The site on bacterial large ribosomal subunit protein bL17 posed a problem of mixed chemistry. On this largely helical surface, leucines and phenylalanines lay among polar and basic side chains, so covering the oily groups also meant taking water from their neighbours.

Target sequence: MRHKVKRKKLNMQRDHRKALLRNLATSIILFENVKTTSAKAKQVRPIVERLITKAKTKDTVTAIRQIERVVFDDKAGKKLIEVLKDRYKDRPGGYTRIIKLGHRAGDAAEMVQIQLV

Starting minibinder, 63 residues: GPETESERLQREFIDKLYEQYKELFEDDPELYEELEEAYRRAKEDADLTEFIDALFDLMERLR

Structure prediction before any mutation:
């Protein structure tokens, strides 16, 4: 019983953490240049890269459907299909760059800037 | 000066996230107060990622 209650709460936290990573990916698509921790950037980078790959390589209906499962903002989804697909049409991969910014005060977390190329 | 388009969009998204997450913290007054402060600061700064980072930290402190 205690294990089931603890696991249910951890599952809910994991689901919300996953949603936060998807919102971070959405912000990178919208704003193209975002400061975050190195750890979060490494976790979000493959999400952003896969979104751009889907926009480029899938038929439009499939791409929209798969993108809508990840991004929670209509403007970001439209930008992927209408702008970023064409921007990266001749680029085979590597649509993001991570620039080290040093460590923040307090917890000394390594900060980076993650950008669309 | 006037609000930029980027600042407006970031504030709108911050509001959406606040509404999405606020109920998770309603049973913990200390974490709820910190959520409210993070929300106010992020809105003032028009910085969505600041709020997302704050939400990550608050989520790890949930009991």
């Amino acid at each position: 019983m205690r294990h089931k209650v603890k696991r249910k709460k951890l599952n809910m936290q994991r689901d919300h953490r996953k949603a936060l990573l998807r919102n971070l990916a959405t912000s990178i698509i919208l704003f193209e240049n975002v400061k975050t921790t190195s750890a979060k950037a490494k976790q979000v980078r493959p999400i952003v890269e896969r979104l751009i790959t889907k926009a480029k390589t899938k038929d439009t209906v499939t791409a929209i459907r798969q993108i809508e499962r990840v991004v929670f903002d209509d403007k970001a989804g439209k930008k992927l299909i209408e702008v970023l697909k064409d921007r990266y049409k001749d680029r085979p991969g590597g649509y993001t760059r991570i620039i080290k910014l040093g460590h923040r005060a307090g917890d000394a977390a390594e900060m980076v800037q993650i950008q669309l190329v | 000066g006037p609000e930029t388009e980027s600042e407006r969009l970031q504030r709108e998204f911050i509001d959406k996230l606040y509404e999405q997450y606020k109920e998770l913290f309603e049973d913990d007054p200390e974490l709820y107060e910190e959520l409210e402060e993070a929300y106010r600061r992020a809105k003032e700064d028009a910085d969505l990622t600041e709020f997302i980072d704050a939400l990550f930290d608050l989520m790890e402190r949930l009991r």

The binder faced the target with helices 1 and 3, and each mutant was made from the running best. All structures and effects on binding here were a prediction model's informed guesses, and none was measured.

## Mutant 1: Tyr21

With threonine in place of Tyr21, the design scored below the start, which remained the running best. On helix 1, the tyrosine had lain against target His16 and Leu20 and hydrogen-bonded to the His16 backbone. Threonine was probably too short to cover that patch, though the model could not place this mutant reliably.

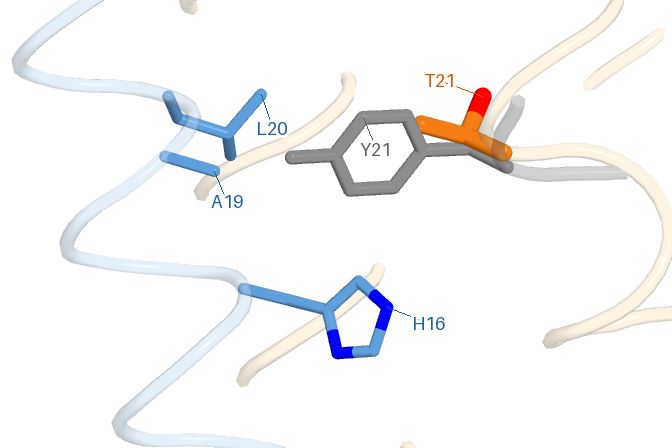
Threonine (orange) in place of Tyr21 (gray), with target His16, Ala19 and Leu20 (blue). Throughout, dashed lines are the polar contacts of just the one model drawn; the discussion ignores those that don't recur across predictions.

## Mutant 2: Asp53 and Arg63

Leucine in place of Asp53 and glutamine in place of Arg63 had a positive predicted effect, and both were kept. On helix 3, the aspartate had hydrogen-bonded to target Thr36 and touched Lys40; leucine simply rested against Thr36. The binder's last residue grazed target Lys9 and Gln13 either way. Leucine may have been cheaper to bury, or losing arginine may have suited a basic target; neither swap was tested alone.

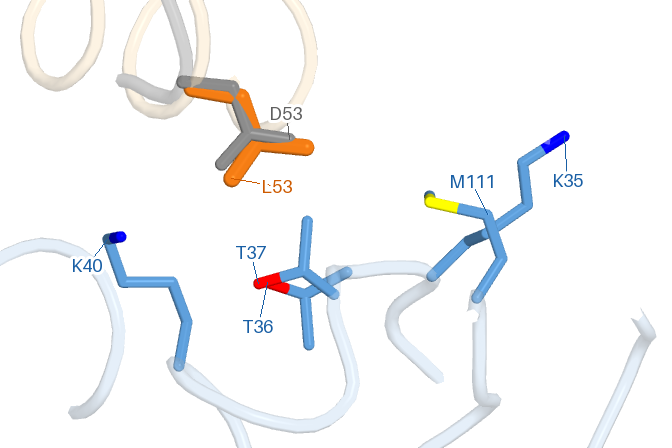
Leucine in place of Asp53, with target Lys35, Thr36, Thr37, Lys40 and Met111.

## Mutant 3: Thr49

Valine in place of Thr49 made the design less likely to bind, by the model, and was dropped. This helix 3 position kept its contact with target Val34 and added Leu24, so the contacts did not explain the loss.

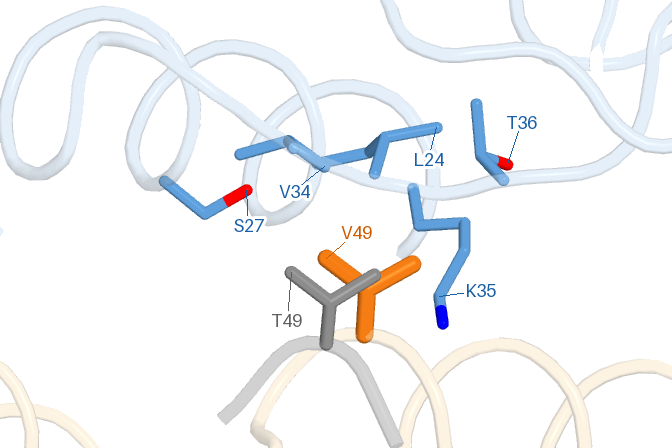
Valine in place of Thr49, near target Leu24, Ser27 and Val34.

## Mutant 4: Phe13

Threonine in place of Phe13 scored far below the running best and was discarded. The ring had reached from helix 1 across target Asn23, Thr26, Leu30 and Asp73, whereas threonine only brushed Asn23. The small side chain presumably left a broad patch uncovered.

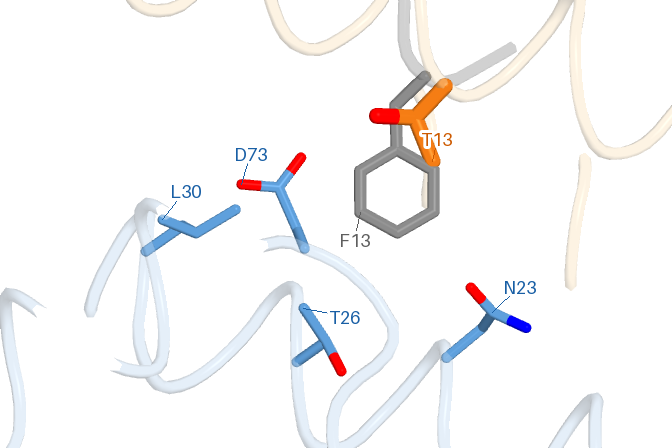
Threonine in place of Phe13, with target Asn23, Thr26, Leu30 and Asp73.

## Mutant 5: Lys16 and Met59

For glutamine in place of Lys16 with glutamate in place of Met59, the predicted effect was strongly negative, and neither was kept. The lysine, on helix 1, had skimmed target Asp73, while the methionine, on helix 3, had leaned on target Gln13 and His16. No dependable arrangement emerged for the mutant. Burying a carboxylate may have been costly, but this result could not separate the swaps.

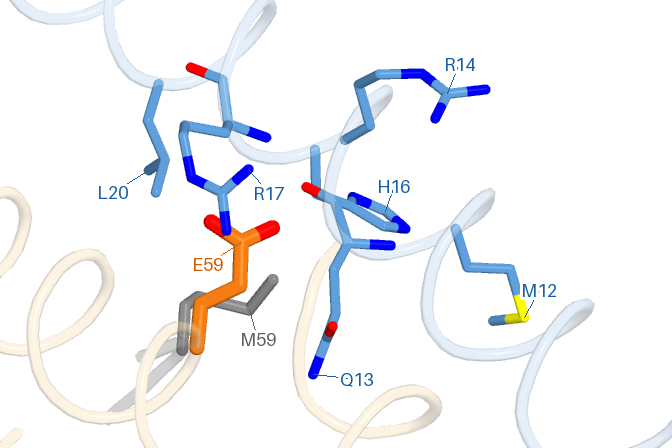
Glutamate in place of Met59, near target Gln13, His16 and Arg17.

## Mutant 6: Leu53 and Phe56

Arginine in place of Leu53 and leucine in place of Phe56 left the design far less likely to bind, by the model, so the running best stood. These helix 3 neighbours had covered target Thr36 (Leu53) and Leu20, Leu21 and Lys40 (Phe56). The mutant's position on the target was uncertain. Repulsion from target Lys40, loss of the ring, or both could have been responsible.

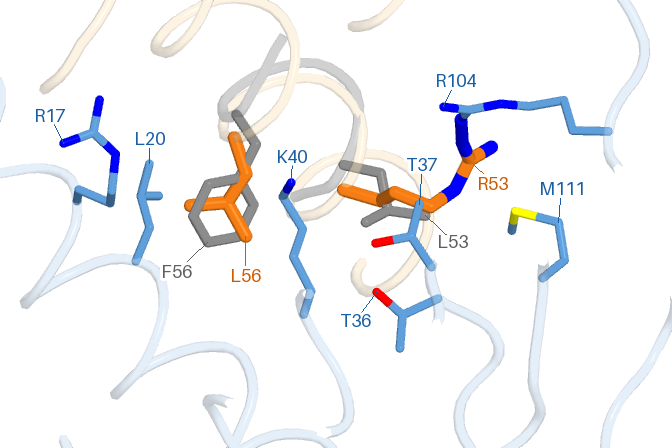
Arginine in place of Leu53 and leucine in place of Phe56, near target Arg17, Leu20, Thr36 and Lys40.

## Mutant 7: Phe13

Tyrosine in place of Phe13 scored above the running best and was carried forward. The ring still met target Asn23, Thr26, Leu30 and Asp73, and the residue now hydrogen-bonded to Asn23. Since threonine also offered a hydroxyl, the benefit seemed to depend on carrying one on a large ring.

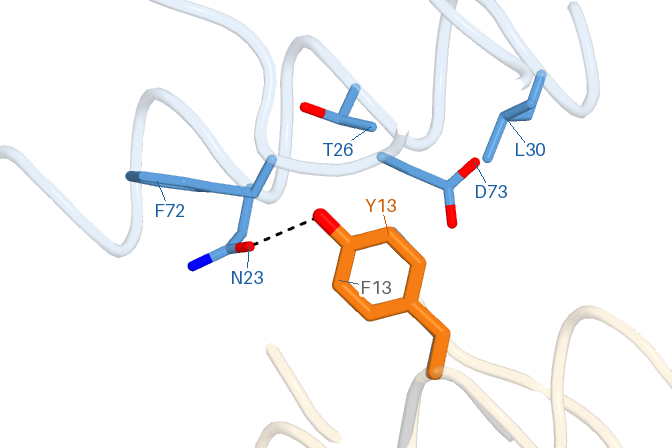
Tyrosine in place of Phe13, with target Asn23, Thr26, Leu30, Phe72 and Asp73.

## Mutant 8: Leu9

Lysine in place of Leu9 had a strongly negative predicted effect and was rejected. The leucine, on helix 1, had rested against target Lys75. A positive charge there plausibly repelled that lysine, although the mutant gave no trustworthy complex to inspect.

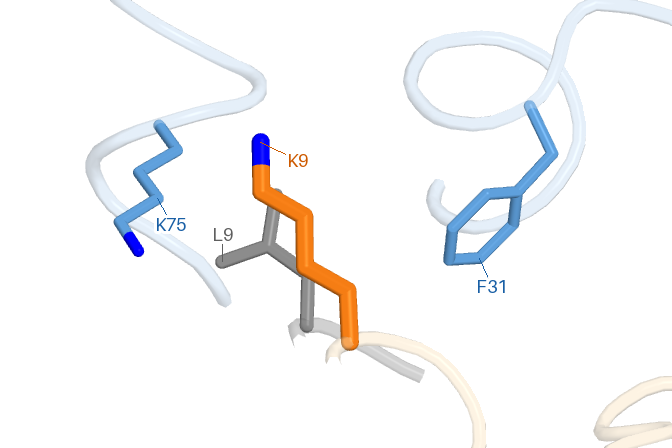
Lysine in place of Leu9, with target Phe31 and Lys75.

## Mutant 9: Ser6, Tyr21 and Met59

Glutamate in place of Ser6, phenylalanine in place of Tyr21 and leucine in place of Met59 made the design more likely to bind, by the model, and all were kept. Early in helix 1, glutamate settled against target Phe31, which serine had only grazed. Phenylalanine covered target His16 and Leu20 as tyrosine had, suggesting that the ring mattered more than the hydroxyl.

Leu59 retained target Gln13 and His16, reached Arg17 and added a backbone hydrogen bond with Gln13. Meanwhile, binder Tyr13 moved its hydrogen bond from target Asn23 to Asp73 and lost touch with Thr26. No single swap could take the credit.

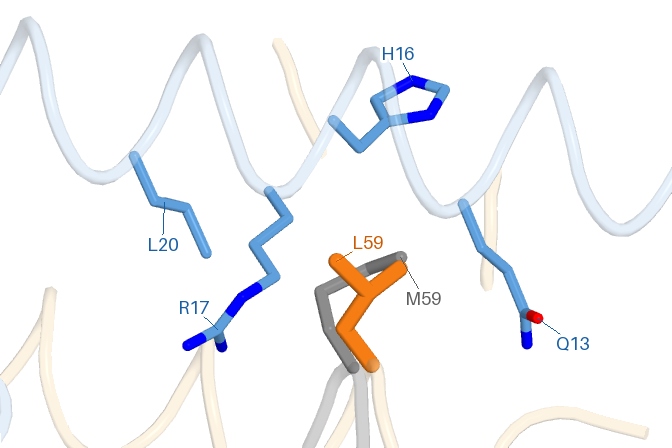
Leucine in place of Met59, with target Gln13, His16, Arg17 and Leu20.

## Mutant 10: Phe56

Leucine in place of Phe56, this time alone, scored far below the running best and was dropped. Leucine met the same target residues, Arg17, Leu20, Leu21 and Lys40. Binder Leu53 gained contact with that lysine and Asp57 formed a salt bridge to it, while binder Leu24 lost target Met12. These shifts hardly explained so large a drop; perhaps the broad ring filled the space more closely.

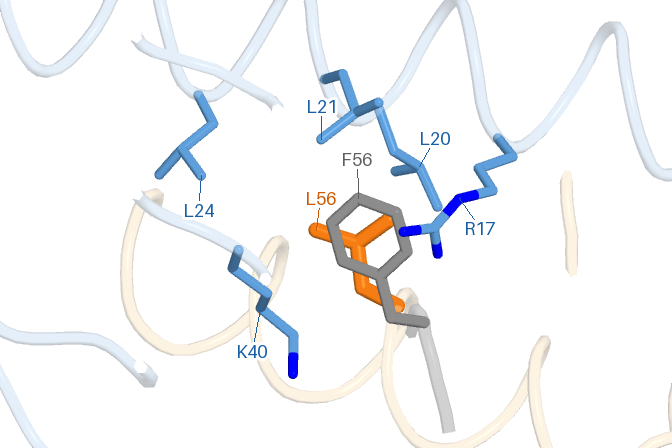
Leucine in place of Phe56, with target Arg17, Leu20, Leu21, Leu24 and Lys40.

## Mutant 11: Leu24

With valine in place of the binder's Leu24, the predicted effect was neutral, and leucine stayed. The shorter helix 1 side chain kept target His16 but lost Met12, and the backbone hydrogen bond between binder Leu59 and target Gln13 disappeared. Neither lost contact seemed to matter much.

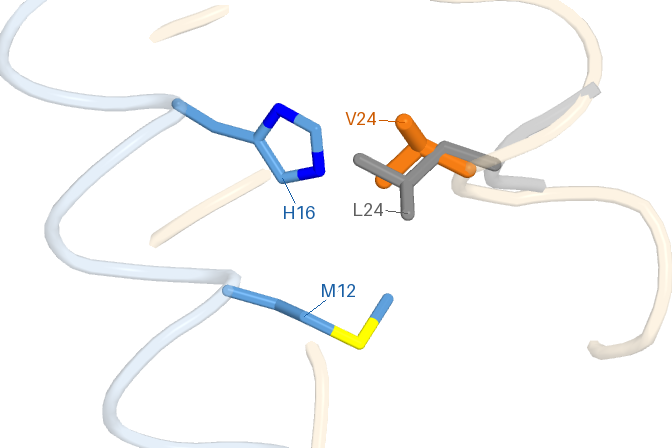
Valine in place of binder Leu24, with target Met12 and His16.

## Mutant 12: Lys16

Glutamine in place of Lys16, now by itself, scored about level with the running best and was not adopted. Lysine had by then formed a salt bridge with target Asp73; glutamine found no lasting partner, and binder Leu17 lost target Asn23. The bridge apparently added little, which pointed to Glu59 as the trouble in mutant 5, albeit on a different background.

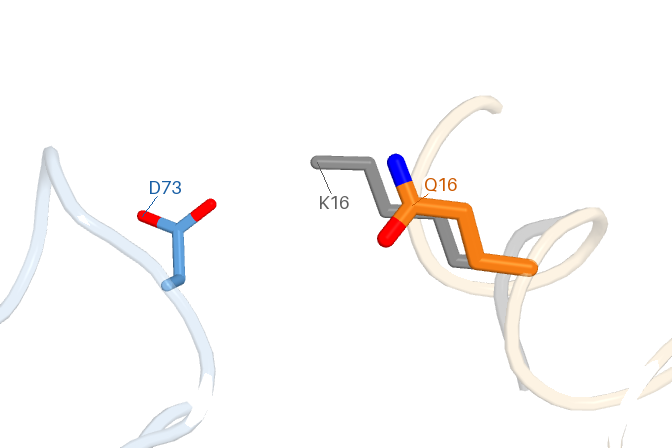
Glutamine in place of Lys16, with target Asp73.

## Mutant 13: Leu48

Alanine in place of Leu48 had a positive predicted effect and joined the running best. On helix 3, leucine had pressed against target Ser27, whereas alanine only brushed Phe31. Binder Tyr13 switched its hydrogen bond from target Asp73 back to Asn23 and regained Thr26, and binder Gln20 also hydrogen-bonded to Asn23. Binder Glu6 and Leu9 lost their hold on target Phe31. Removing bulk may have let the helices settle better around Asn23.

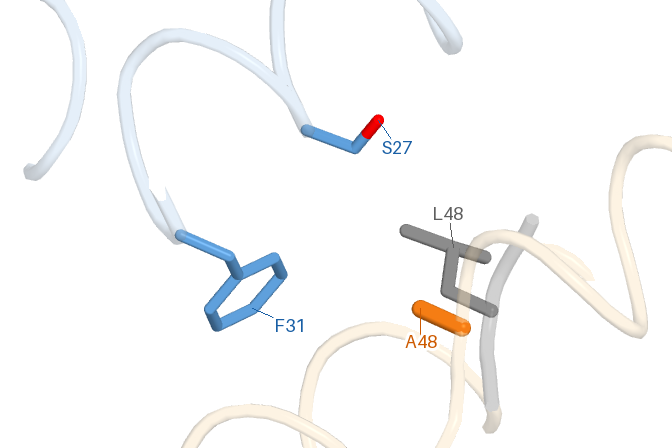
Alanine in place of Leu48, with target Ser27 and Phe31.

## Mutant 14: Glu12 and Gln63

Alanine in place of Glu12 and asparagine in place of Gln63 left the design about as likely to bind, by the model, and neither was retained. On helix 1, alanine gave up the salt bridge to target Lys75, while the terminal residue kept its backbone hydrogen bond with target Lys9. Binder Leu24 lost target Met12, and Leu59 its hydrogen bond with target Gln13. Binder Lys16 no longer crowded the like charge of Lys75, which may have offset those losses.

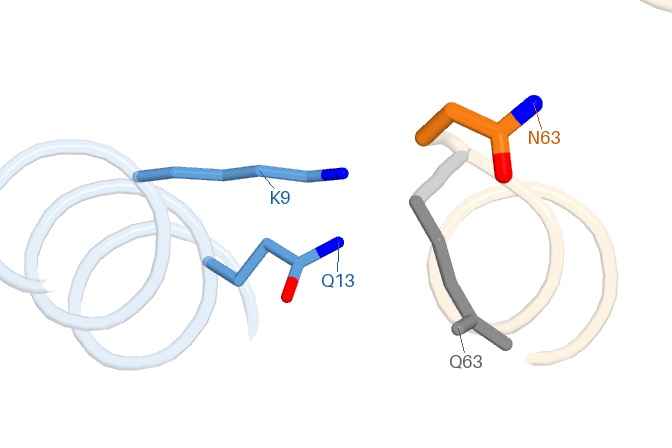
Asparagine in place of Gln63, with target Lys9 and Gln13.

## Mutant 15: Ile52

Threonine in place of Ile52 scored below the running best and was set aside. From helix 3, isoleucine had fitted against target Asn23 and Leu24; threonine scarcely reached target Leu20 and Leu24. Binder Tyr13 gained a hydrogen bond to the Asn23 backbone, but the lost hydrophobic contact probably outweighed it.

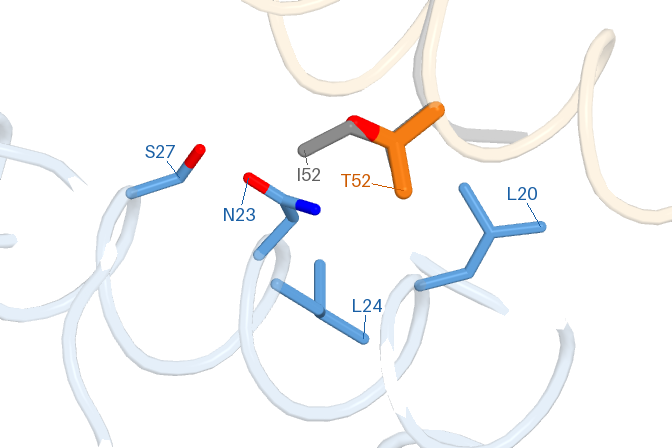
Threonine in place of Ile52, with target Leu20, Asn23, Leu24 and Ser27.

## Mutant 16: Leu9

Isoleucine in place of Leu9 had essentially no predicted effect, so leucine remained. The contact moved from target Lys75 to Phe31, while binder Tyr13 and Leu24 lost target Leu30 and Met12, respectively. Given the lysine result, this position seemed more sensitive to positive charge than to branching.

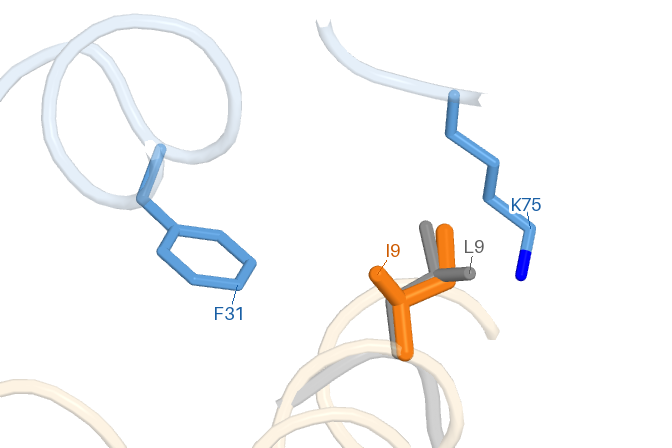
Isoleucine in place of Leu9, with target Phe31 and Lys75.

## The final design

Mutant 13 was the overall best, scoring far above the start with a confidently predicted interface. It had acquired Glu6, Tyr13, Phe21, Ala48, Leu53, Leu59 and Gln63.

Final sequence: GPETEEERLQREYIDKLYEQFKELFEDDPELYEELEEAYRRAKEDADATEFILALFDLLERLQ

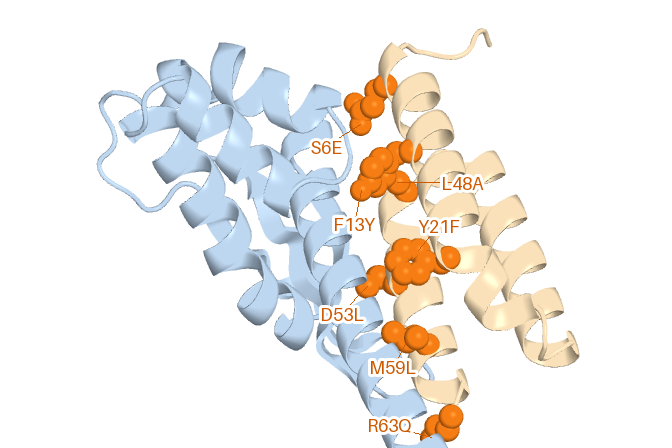
The final complex, with the target pale blue, the binder pale orange and side chains that differ from the start as orange spheres.

The predictions favored a binder anchored by aromatic rings: Tyr13 over target Thr26 and Leu30 with a hydrogen bond to Asn23, a ring at position 21 beside target Leu20, and Phe56 across target Arg17, Leu20, Leu21 and Lys40. Around these, they favored hydrophobic side chains at binder positions 9 and 52, a small one at 48, and threonine over valine at 49. Leucines at 53 and 59 fitted too, though each arrived with other swaps. The salt bridges from binder positions 12 and 16 appeared dispensable. The changes to avoid, by the model, were shrinking any of the three rings, threonine at 52, lysine at 9 and probably glutamate at 59.